# Binding a bacterial YdhG-like domain with a minibinder

An arginine stands out at this site on a bacterial YdhG-like domain-containing protein, offering both a positive charge and a long carbon stem from one of the target's loops. The site also includes a hydrophobic patch and a loop bearing tyrosine and threonine.

Target sequence: MIQPWFEVLRGCGPDVVELIHDRQPTVCVGDAAFAYVGAYTAHASVGFFHGADLDDPAGLLQGTGKRMRHVKLHWGQAHDAAALTALIAAAYRDIRRRLQN

The binder is an 80-residue minibinder that meets this surface with four strands and a C-terminal tail.

Starting sequence: MSEAELRRRTLEYAKRFLRRKLPDVEESLRGIEIWLVFRGRANPVVIHYIRYRGRAYFAFVFVDRRGRMRAELILLPDDP

Backbone model:
């Protein structure tokens, strides 16, 4: 289930690099991480390091941290793939903007 | 090494590792699956997912430049 989403993350642009940080597969532009994938007993997650700053019209983002948000993908349940794809694209655009001066 | 070979070899390695680490694991091994293949410019890591005695685990398999493997077992949290 999560492999296709990680492929979407790393395919956002030619400048995306991947690494494992704290045992979580993570994508970055340059030195700036923007998203990761993780798993828990009941679900996987796609996390966004600057998730608080993303437009989320479908209401997928969860979390109470200062900047971090995540989307839960429960095992065996349908999810809004179009909305998640849009969030991923927005996160990539957001990190690109943050790196520009 | 091809991705097909990487998947096959790391799965075999993960099963051997889990047999050493967890008692009575054979039933759980029937449900083991690859969760993520991480392959970029760095050495490959293949993450395997297994449920064992009501809990979920990752078995990470790290592959070095010579093709040698090591593994880590990680208990997954119940709730984020």
């Amino acid at each position: 289930m999560i492999q296709p989403w990680f492929e979407v993350l790393r395919g956002c642009g030619p400048d995306v690099v991947e690494l494992i940080h704290d045992r979580q597969p993570t994508v970055c532009v340059g030195d700036a991480a923007f998203a990761y994938v993780g798993a828990y007993t009941a679900h996987a997650s796609v996390g966004f390091f600057h998730g608080a700053d993303l437009d989320d019209p479908a209401g997928l983002l969860q979390g109470t941290g200062k900047r971090m948000r995540h989307v839960k993908l429960h095992w065996g349940q349908a999810h809004d793939a179009a909305a998640l794809t849009a969030l991923i694209a927005a996160a990539y655009r957001d990190i690109r903007r943050r790196l520009q001066n | 090494m091809s991705e097909a070979e990487l998947r096959r070899r790391t799965l075999e390695y993960a099963k051997r590792f889990l047999r050493r680490k967890l008692p009575d694991v054979e039933e759980s091994l029937r449900g083991i699956e690859i969760w993520l293949v991480f392959r970029g410019r760095a050495n490959p890591v293949v993450i395997h997912y297994i449920r064992y005695r009501g809990r979920a685990y990752f078995a990470f398999v790290f592959v070095d430049r010579r093709g040698r493997m090591r593994a880590e077992l990680i208990l997954l949290p119940d709730d984020p």

All structures and outcomes here are computed rather than measured, so read every effect on binding as a prediction. Each step makes one mutation in the template, meaning the best design so far.

## The tail and the second strand

What does Leu76 to Asp do to binding? It is predicted to impair it severely. In the template, the binder's Leu76 lies in the tail against the target's Ala39, whereas the variant cannot be placed reliably on the target. A charged carboxylate is probably a poor partner for alanine's methyl group.

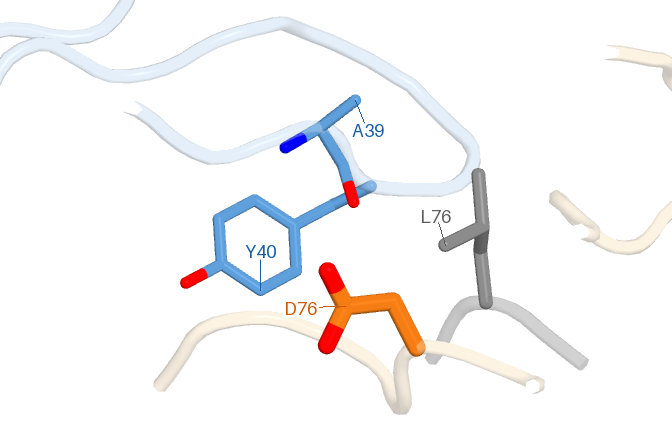
Leu76 to Asp, with the old side chain in gray, the new one in orange, and target residues Ala39 and Tyr40 in blue. These views use one predicted model apiece and draw its polar contacts as dashes; only those that persist from model to model count as bonds in the text.

Is binding preserved when Ile47 changes to Trp? No, predicted binding is reduced. Ile47, on the binder's second strand, rests on the target's Pro25, and with Trp no dependable bound arrangement emerges. The indole may be too bulky for a space that fits isoleucine.

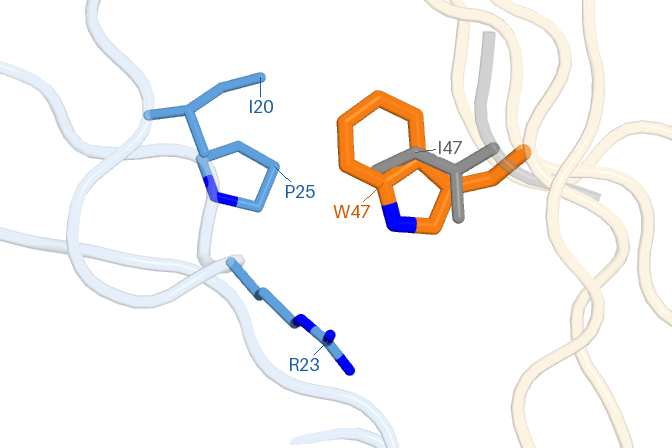
Ile47 to Trp, with target residues Ile20, Arg23 and Pro25.

Is Pro77 to Trp positive, negative or null for affinity? Negative, by prediction. The binder's Pro77 leans on the target's Tyr40 and forms a backbone-to-backbone hydrogen bond with the adjacent Thr41. How the variant would sit is uncertain, but proline's rigid ring plausibly shapes the tail for these contacts in a way tryptophan cannot.

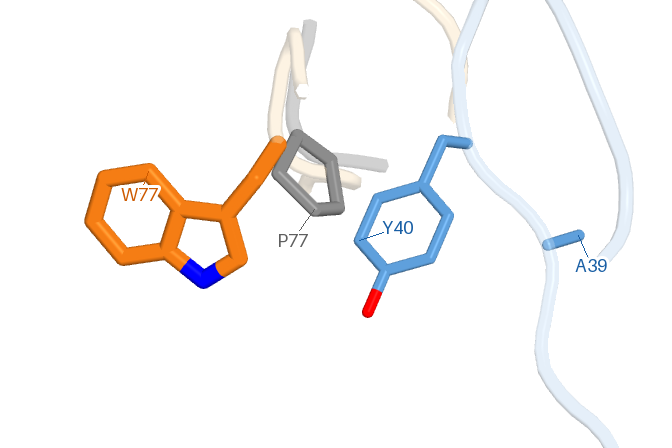
Pro77 to Trp, beside target residues Ala39 and Tyr40.

## The first and third strands

Does Leu36 to Thr leave binding intact? No, it impairs modelled binding. Leu36, on the binder's first strand, nestles against the target's Gln3, Phe6 and Pro25, while the variant finds no convincing fit. Threonine is shorter and more polar, so it likely covers this largely hydrophobic patch less well.

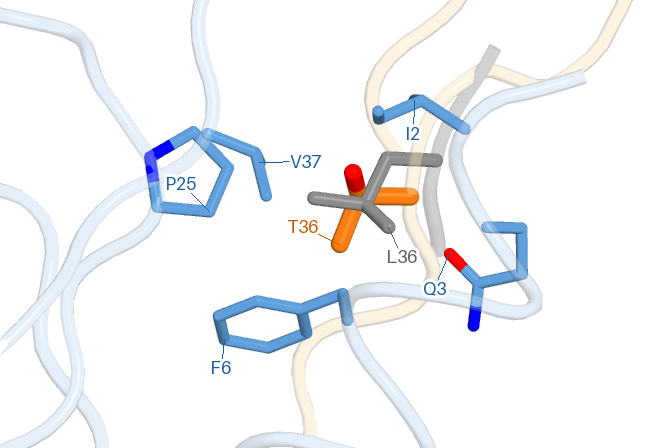
Leu36 to Thr, among target residues Ile2, Gln3, Phe6, Pro25 and Val37.

Does Phe60 to Ile reduce binding? Yes, it is predicted to. Phe60, on the binder's third strand, lies against the target's Arg23, and the variant's position on the target is unresolved. A flat aromatic ring is a good partner for arginine, and isoleucine probably lacks the reach and broad face to replace it.

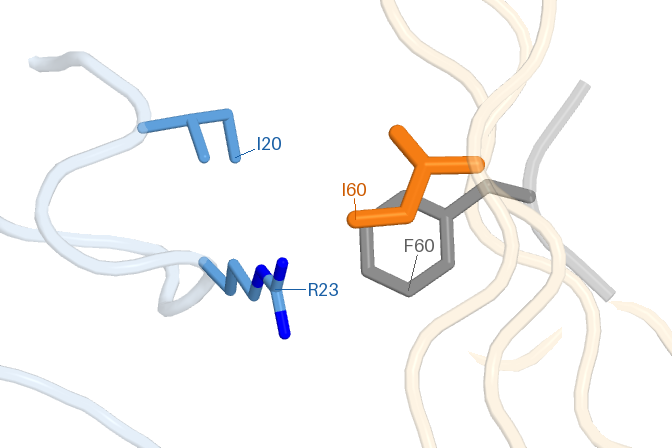
Phe60 to Ile, with target residues Ile20 and Arg23.

How does Phe58 to Asn affect binding? It greatly enhances predicted binding, and the variant becomes the template. Phe58, also on the binder's third strand, presses against the target's Ala39, which Asn only grazes. Less contact can therefore be better: a compact polar side chain may let the surrounding interface settle more comfortably.

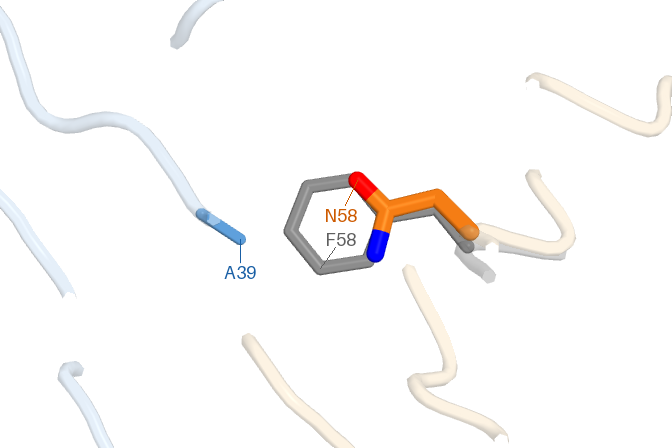
Phe58 to Asn, near the target's Ala39.

## The loops and the first strand

Is binding preserved in the Asp78 to Ser variant? No, it is predicted to fall sharply. Asp78, in the binder's tail, hydrogen bonds to the target's Thr41, but Ser hardly reaches that residue. Although serine can form hydrogen bonds, it seems too short to stand in for the carboxylate here.

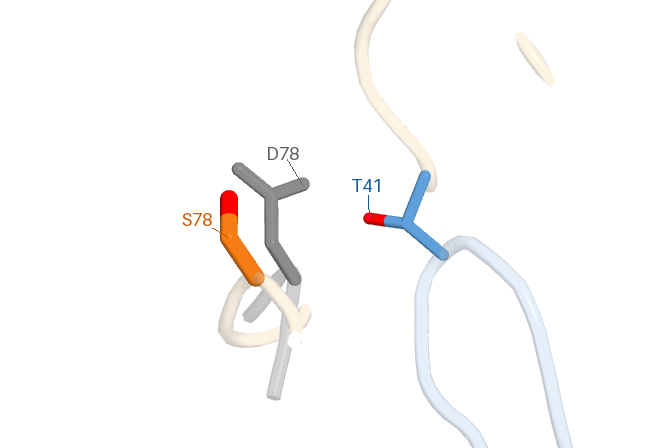
Asp78 to Ser, beside the target's Thr41.

Does Leu36 to Ile rate as positive, negative or null? Negative for computed affinity. In the current template, the binder's Leu36 contacts the target's Ile2, Gln3, Phe6 and Pro25. Ile merely brushes Gln3 and Phe6, and the binder's Trp35 loses contact with the target's Gly38. Both Ile and Thr branch close to the backbone, which suggests that leucine's shape matters beyond its hydrophobicity.

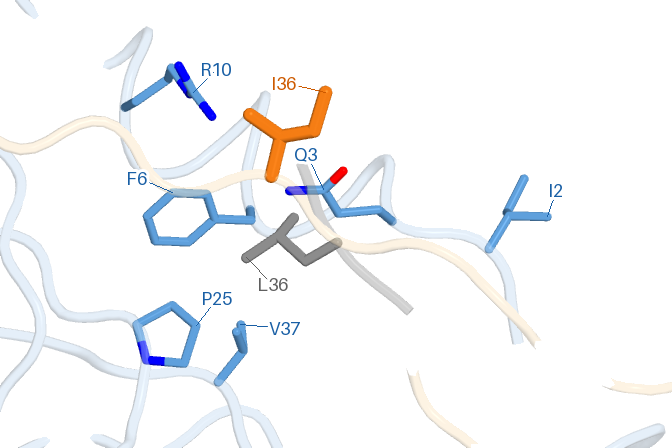
Leu36 to Ile, among target residues including Ile2, Gln3, Phe6 and Pro25.

Does the binder's Arg41 to Gly leave binding intact? Yes, and predicted binding improves, so the mutation joins the template. This loop arginine only skims the target's Glu18 and Leu19, and Gly makes no lasting contact. Meanwhile, the binder's Pro77 loses its backbone-to-backbone hydrogen bond with the target's Thr41. The contacts do not explain the gain, though glycine may ease the loop's turn.

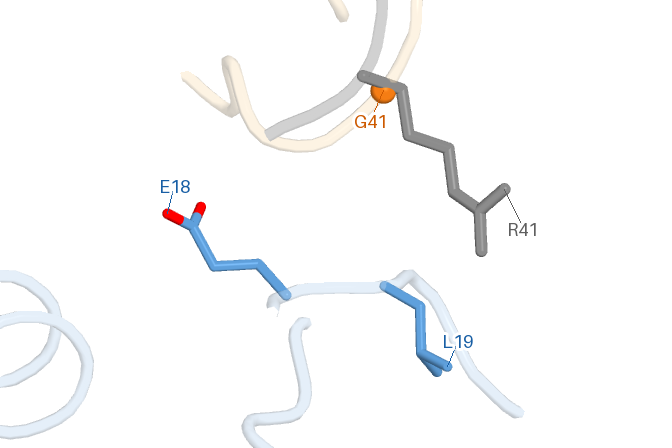
The binder's Arg41 to Gly, with target residues Glu18 and Leu19.

Does the binder's Val37 to Ser reduce binding? Yes, the predicted loss is large. This first-strand valine hydrogen bonds through its backbone to the target's Gln3, and the variant yields no trustworthy complex. Serine has the same backbone groups, so the cause may be indirect: valine favors strand geometry and could be holding the backbone in position.

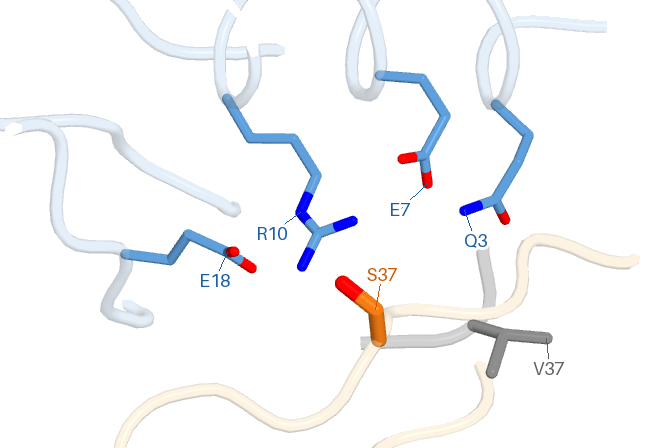
The binder's Val37 to Ser, laid onto the earlier design's pose, with target residues Gln3, Glu7, Arg10 and Glu18.

## The fourth strand and the tail

What does Met69 to Val do to binding? It enhances modelled binding and is carried into the template. Neither side chain, on the binder's fourth strand, keeps steady contact with the target. Elsewhere, the binder's Pro77 regains its backbone bond with the target's Thr41, while the binder's Asp79 loses a hydrogen bond to the target's His43. That trade does not clearly explain the result, but valine may stabilize the strand.

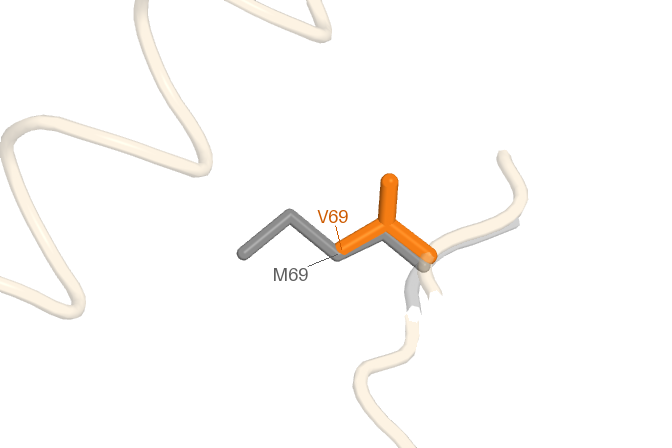
Met69 to Val, with no target residue close enough to be drawn.

Is binding preserved with Leu76 to Tyr? No, predicted binding is much reduced. The binder's Leu76 now rests on the target's Ala39 and Tyr40. The new tyrosine keeps the Tyr40 contact, gives up Ala39 and hydrogen bonds to the backbone of the target's Arg23. The binder's Leu36 and Tyr49 gain contacts, but its Pro77 loses packing on the target's Tyr40 and the backbone bond with Thr41, and its Pro80 loses a hydrogen bond to the target's His43. Together with the Asp result, this suggests that a medium-sized nonpolar side chain seats the tail best.

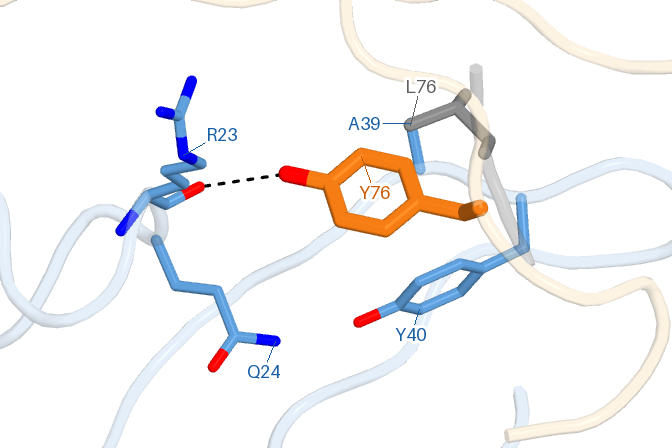
Leu76 to Tyr, with target residues Arg23, Gln24, Ala39 and Tyr40.

Is Asp78 to Arg positive, negative or null for affinity? The prediction is negative. The binder's Asp78 hydrogen bonds to the target's Thr41, whereas Arg makes only glancing contact with Thr41 and its neighbor Tyr40. The binder's Asp79 gains a hydrogen bond to the target's His43, but its Pro77 and Pro80 lose backbone hydrogen bonds, and Pro80 leaves the target's Tyr40. With Ser also disfavored, this position appears to need a well-placed acceptor for the threonine.

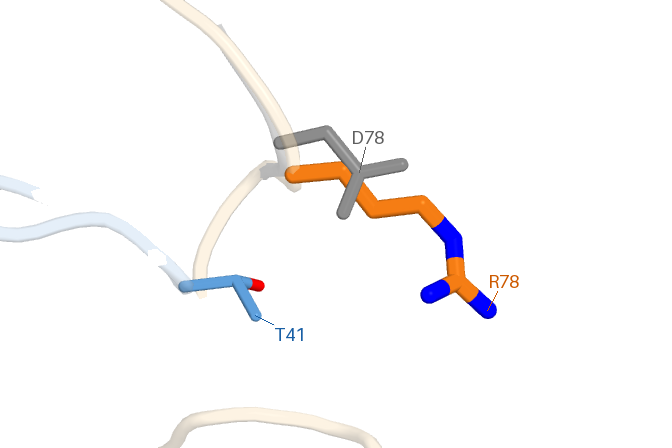
Asp78 to Arg, beside the target's Thr41.

## Across the face of the sheet

Does Phe38 to Tyr leave binding intact? Yes, predicted binding is essentially untouched, and the template keeps Phe. From the binder's first strand, either ring sits against the target's Phe6, Glu18, Leu19 and Ile20. Tyr adds hydrogen bonds to the backbone of Glu18 and Leu19, but these may only repay the cost of stripping water from its hydroxyl.

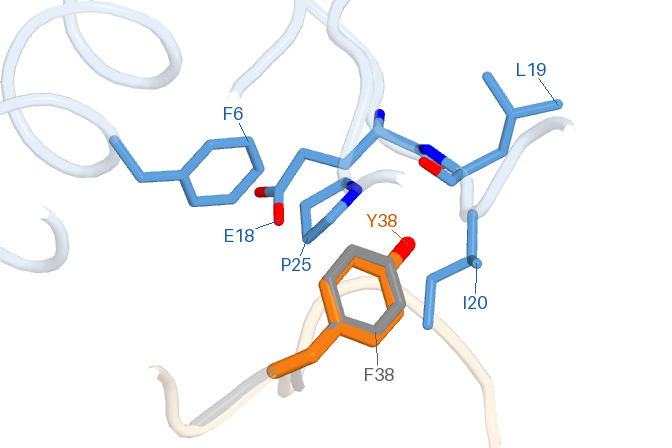
Phe38 to Tyr, among target residues Phe6, Glu18, Leu19, Ile20 and Pro25.

Does Asn58 to Leu reduce binding? Yes, computed binding drops steeply. Leu restores the binder's close contact with the target's Ala39, which Asn scarcely meets. The binder's Leu36 also reaches the target's Gln3, and its Glu72 forms a salt bridge with the target's Arg23. However, the tail loses backbone hydrogen bonds to the target's Thr41, His43 and Ser45. Both Leu and Phe fare far worse than Asn, and Leu is close to Asn in size, so polarity probably matters along with bulk.

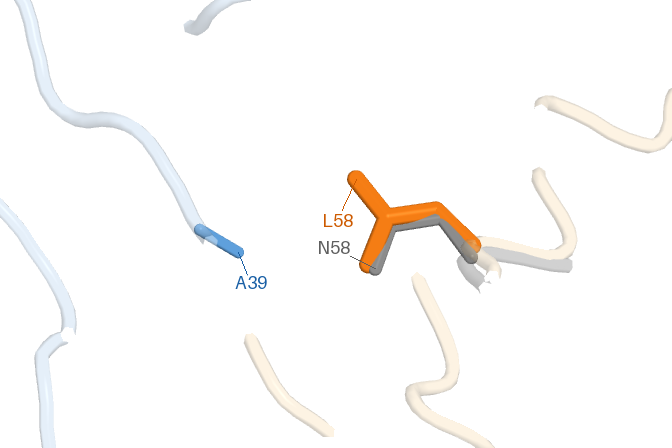
Asn58 to Leu, near the target's Ala39.

What effect does Tyr49 to Ala have on binding? It is predicted to impair it badly. Tyr49 reaches from the binder's second strand to hydrogen bond with the backbone of the target's Tyr40 and Thr41, while Ala makes no persistent contact. The binder's Trp35 and Ile47 also come away from the target's Pro25, and its Arg51 loses a hydrogen bond to the target's Thr41 backbone. A new bond from the binder's Asp79 to the target's His43 does not compensate. The tyrosine seems to brace much of the sheet against the target.

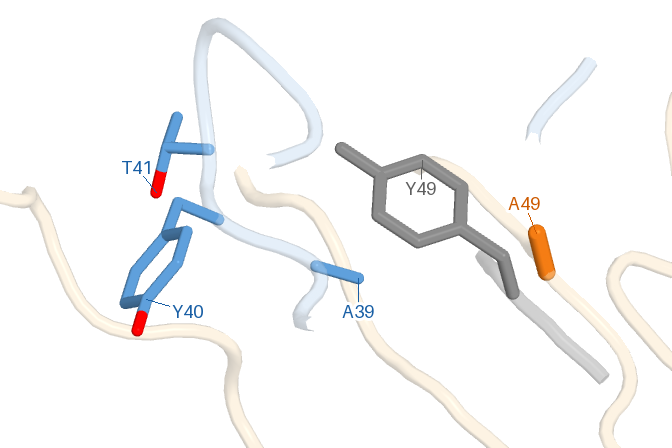
Tyr49 to Ala, with target residues Ala39, Tyr40 and Thr41.

## The whole interface

The best design combines Phe58 to Asn, Arg41 to Gly and Met69 to Val. It is predicted to bind far better than the starting design, and its interface is modelled with confidence.

Final sequence: MSEAELRRRTLEYAKRFLRRKLPDVEESLRGIEIWLVFRGGANPVVIHYIRYRGRAYNAFVFVDRRGRVRAELILLPDDP

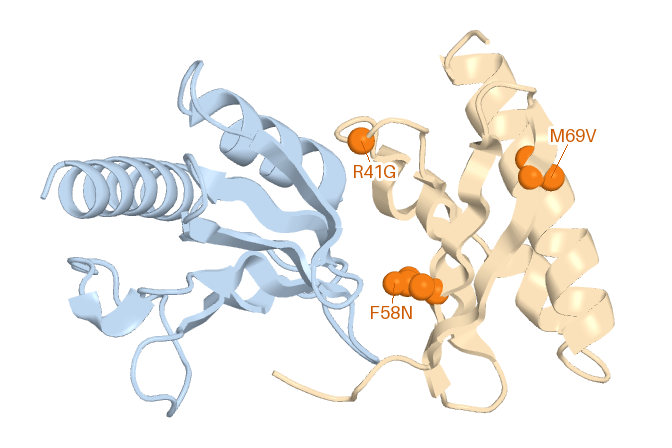
The final complex, with the target in pale blue, the binder in pale orange, and side chains that differ from the start as orange spheres.

What does this target want from a binder? Over its hydrophobic patch, around Phe6, Ile20 and Pro25, the predictions favor closely fitting side chains: leucine at binder position 36, isoleucine rather than tryptophan at 47, and Phe or Tyr at 38. The binder's Trp35 also packs broadly here, though no step tests it. Valine is preferred to serine at binder position 37, and an aromatic ring at 60 suits the target's Arg23.

Along the target's Ala39, Tyr40 and Thr41, the predictions favor the binder's Tyr49 and Asp78 for hydrogen bonding, with Leu76 and Pro77 seating the tail. Binder position 58 does best with a small polar residue that makes little contact. Glycine at binder position 41 and valine at 69 are favored without steady target contact, perhaps because they support the fold.

The predictions disfavor early-branching side chains at binder position 36, large hydrophobic ones at 58, a carboxylate or bulky ring at 76, and shortening Tyr49 or Asp78. They also argue against pursuing a new hydrogen bond or salt bridge when it comes with a loss of the tail's contacts around the target's Thr41.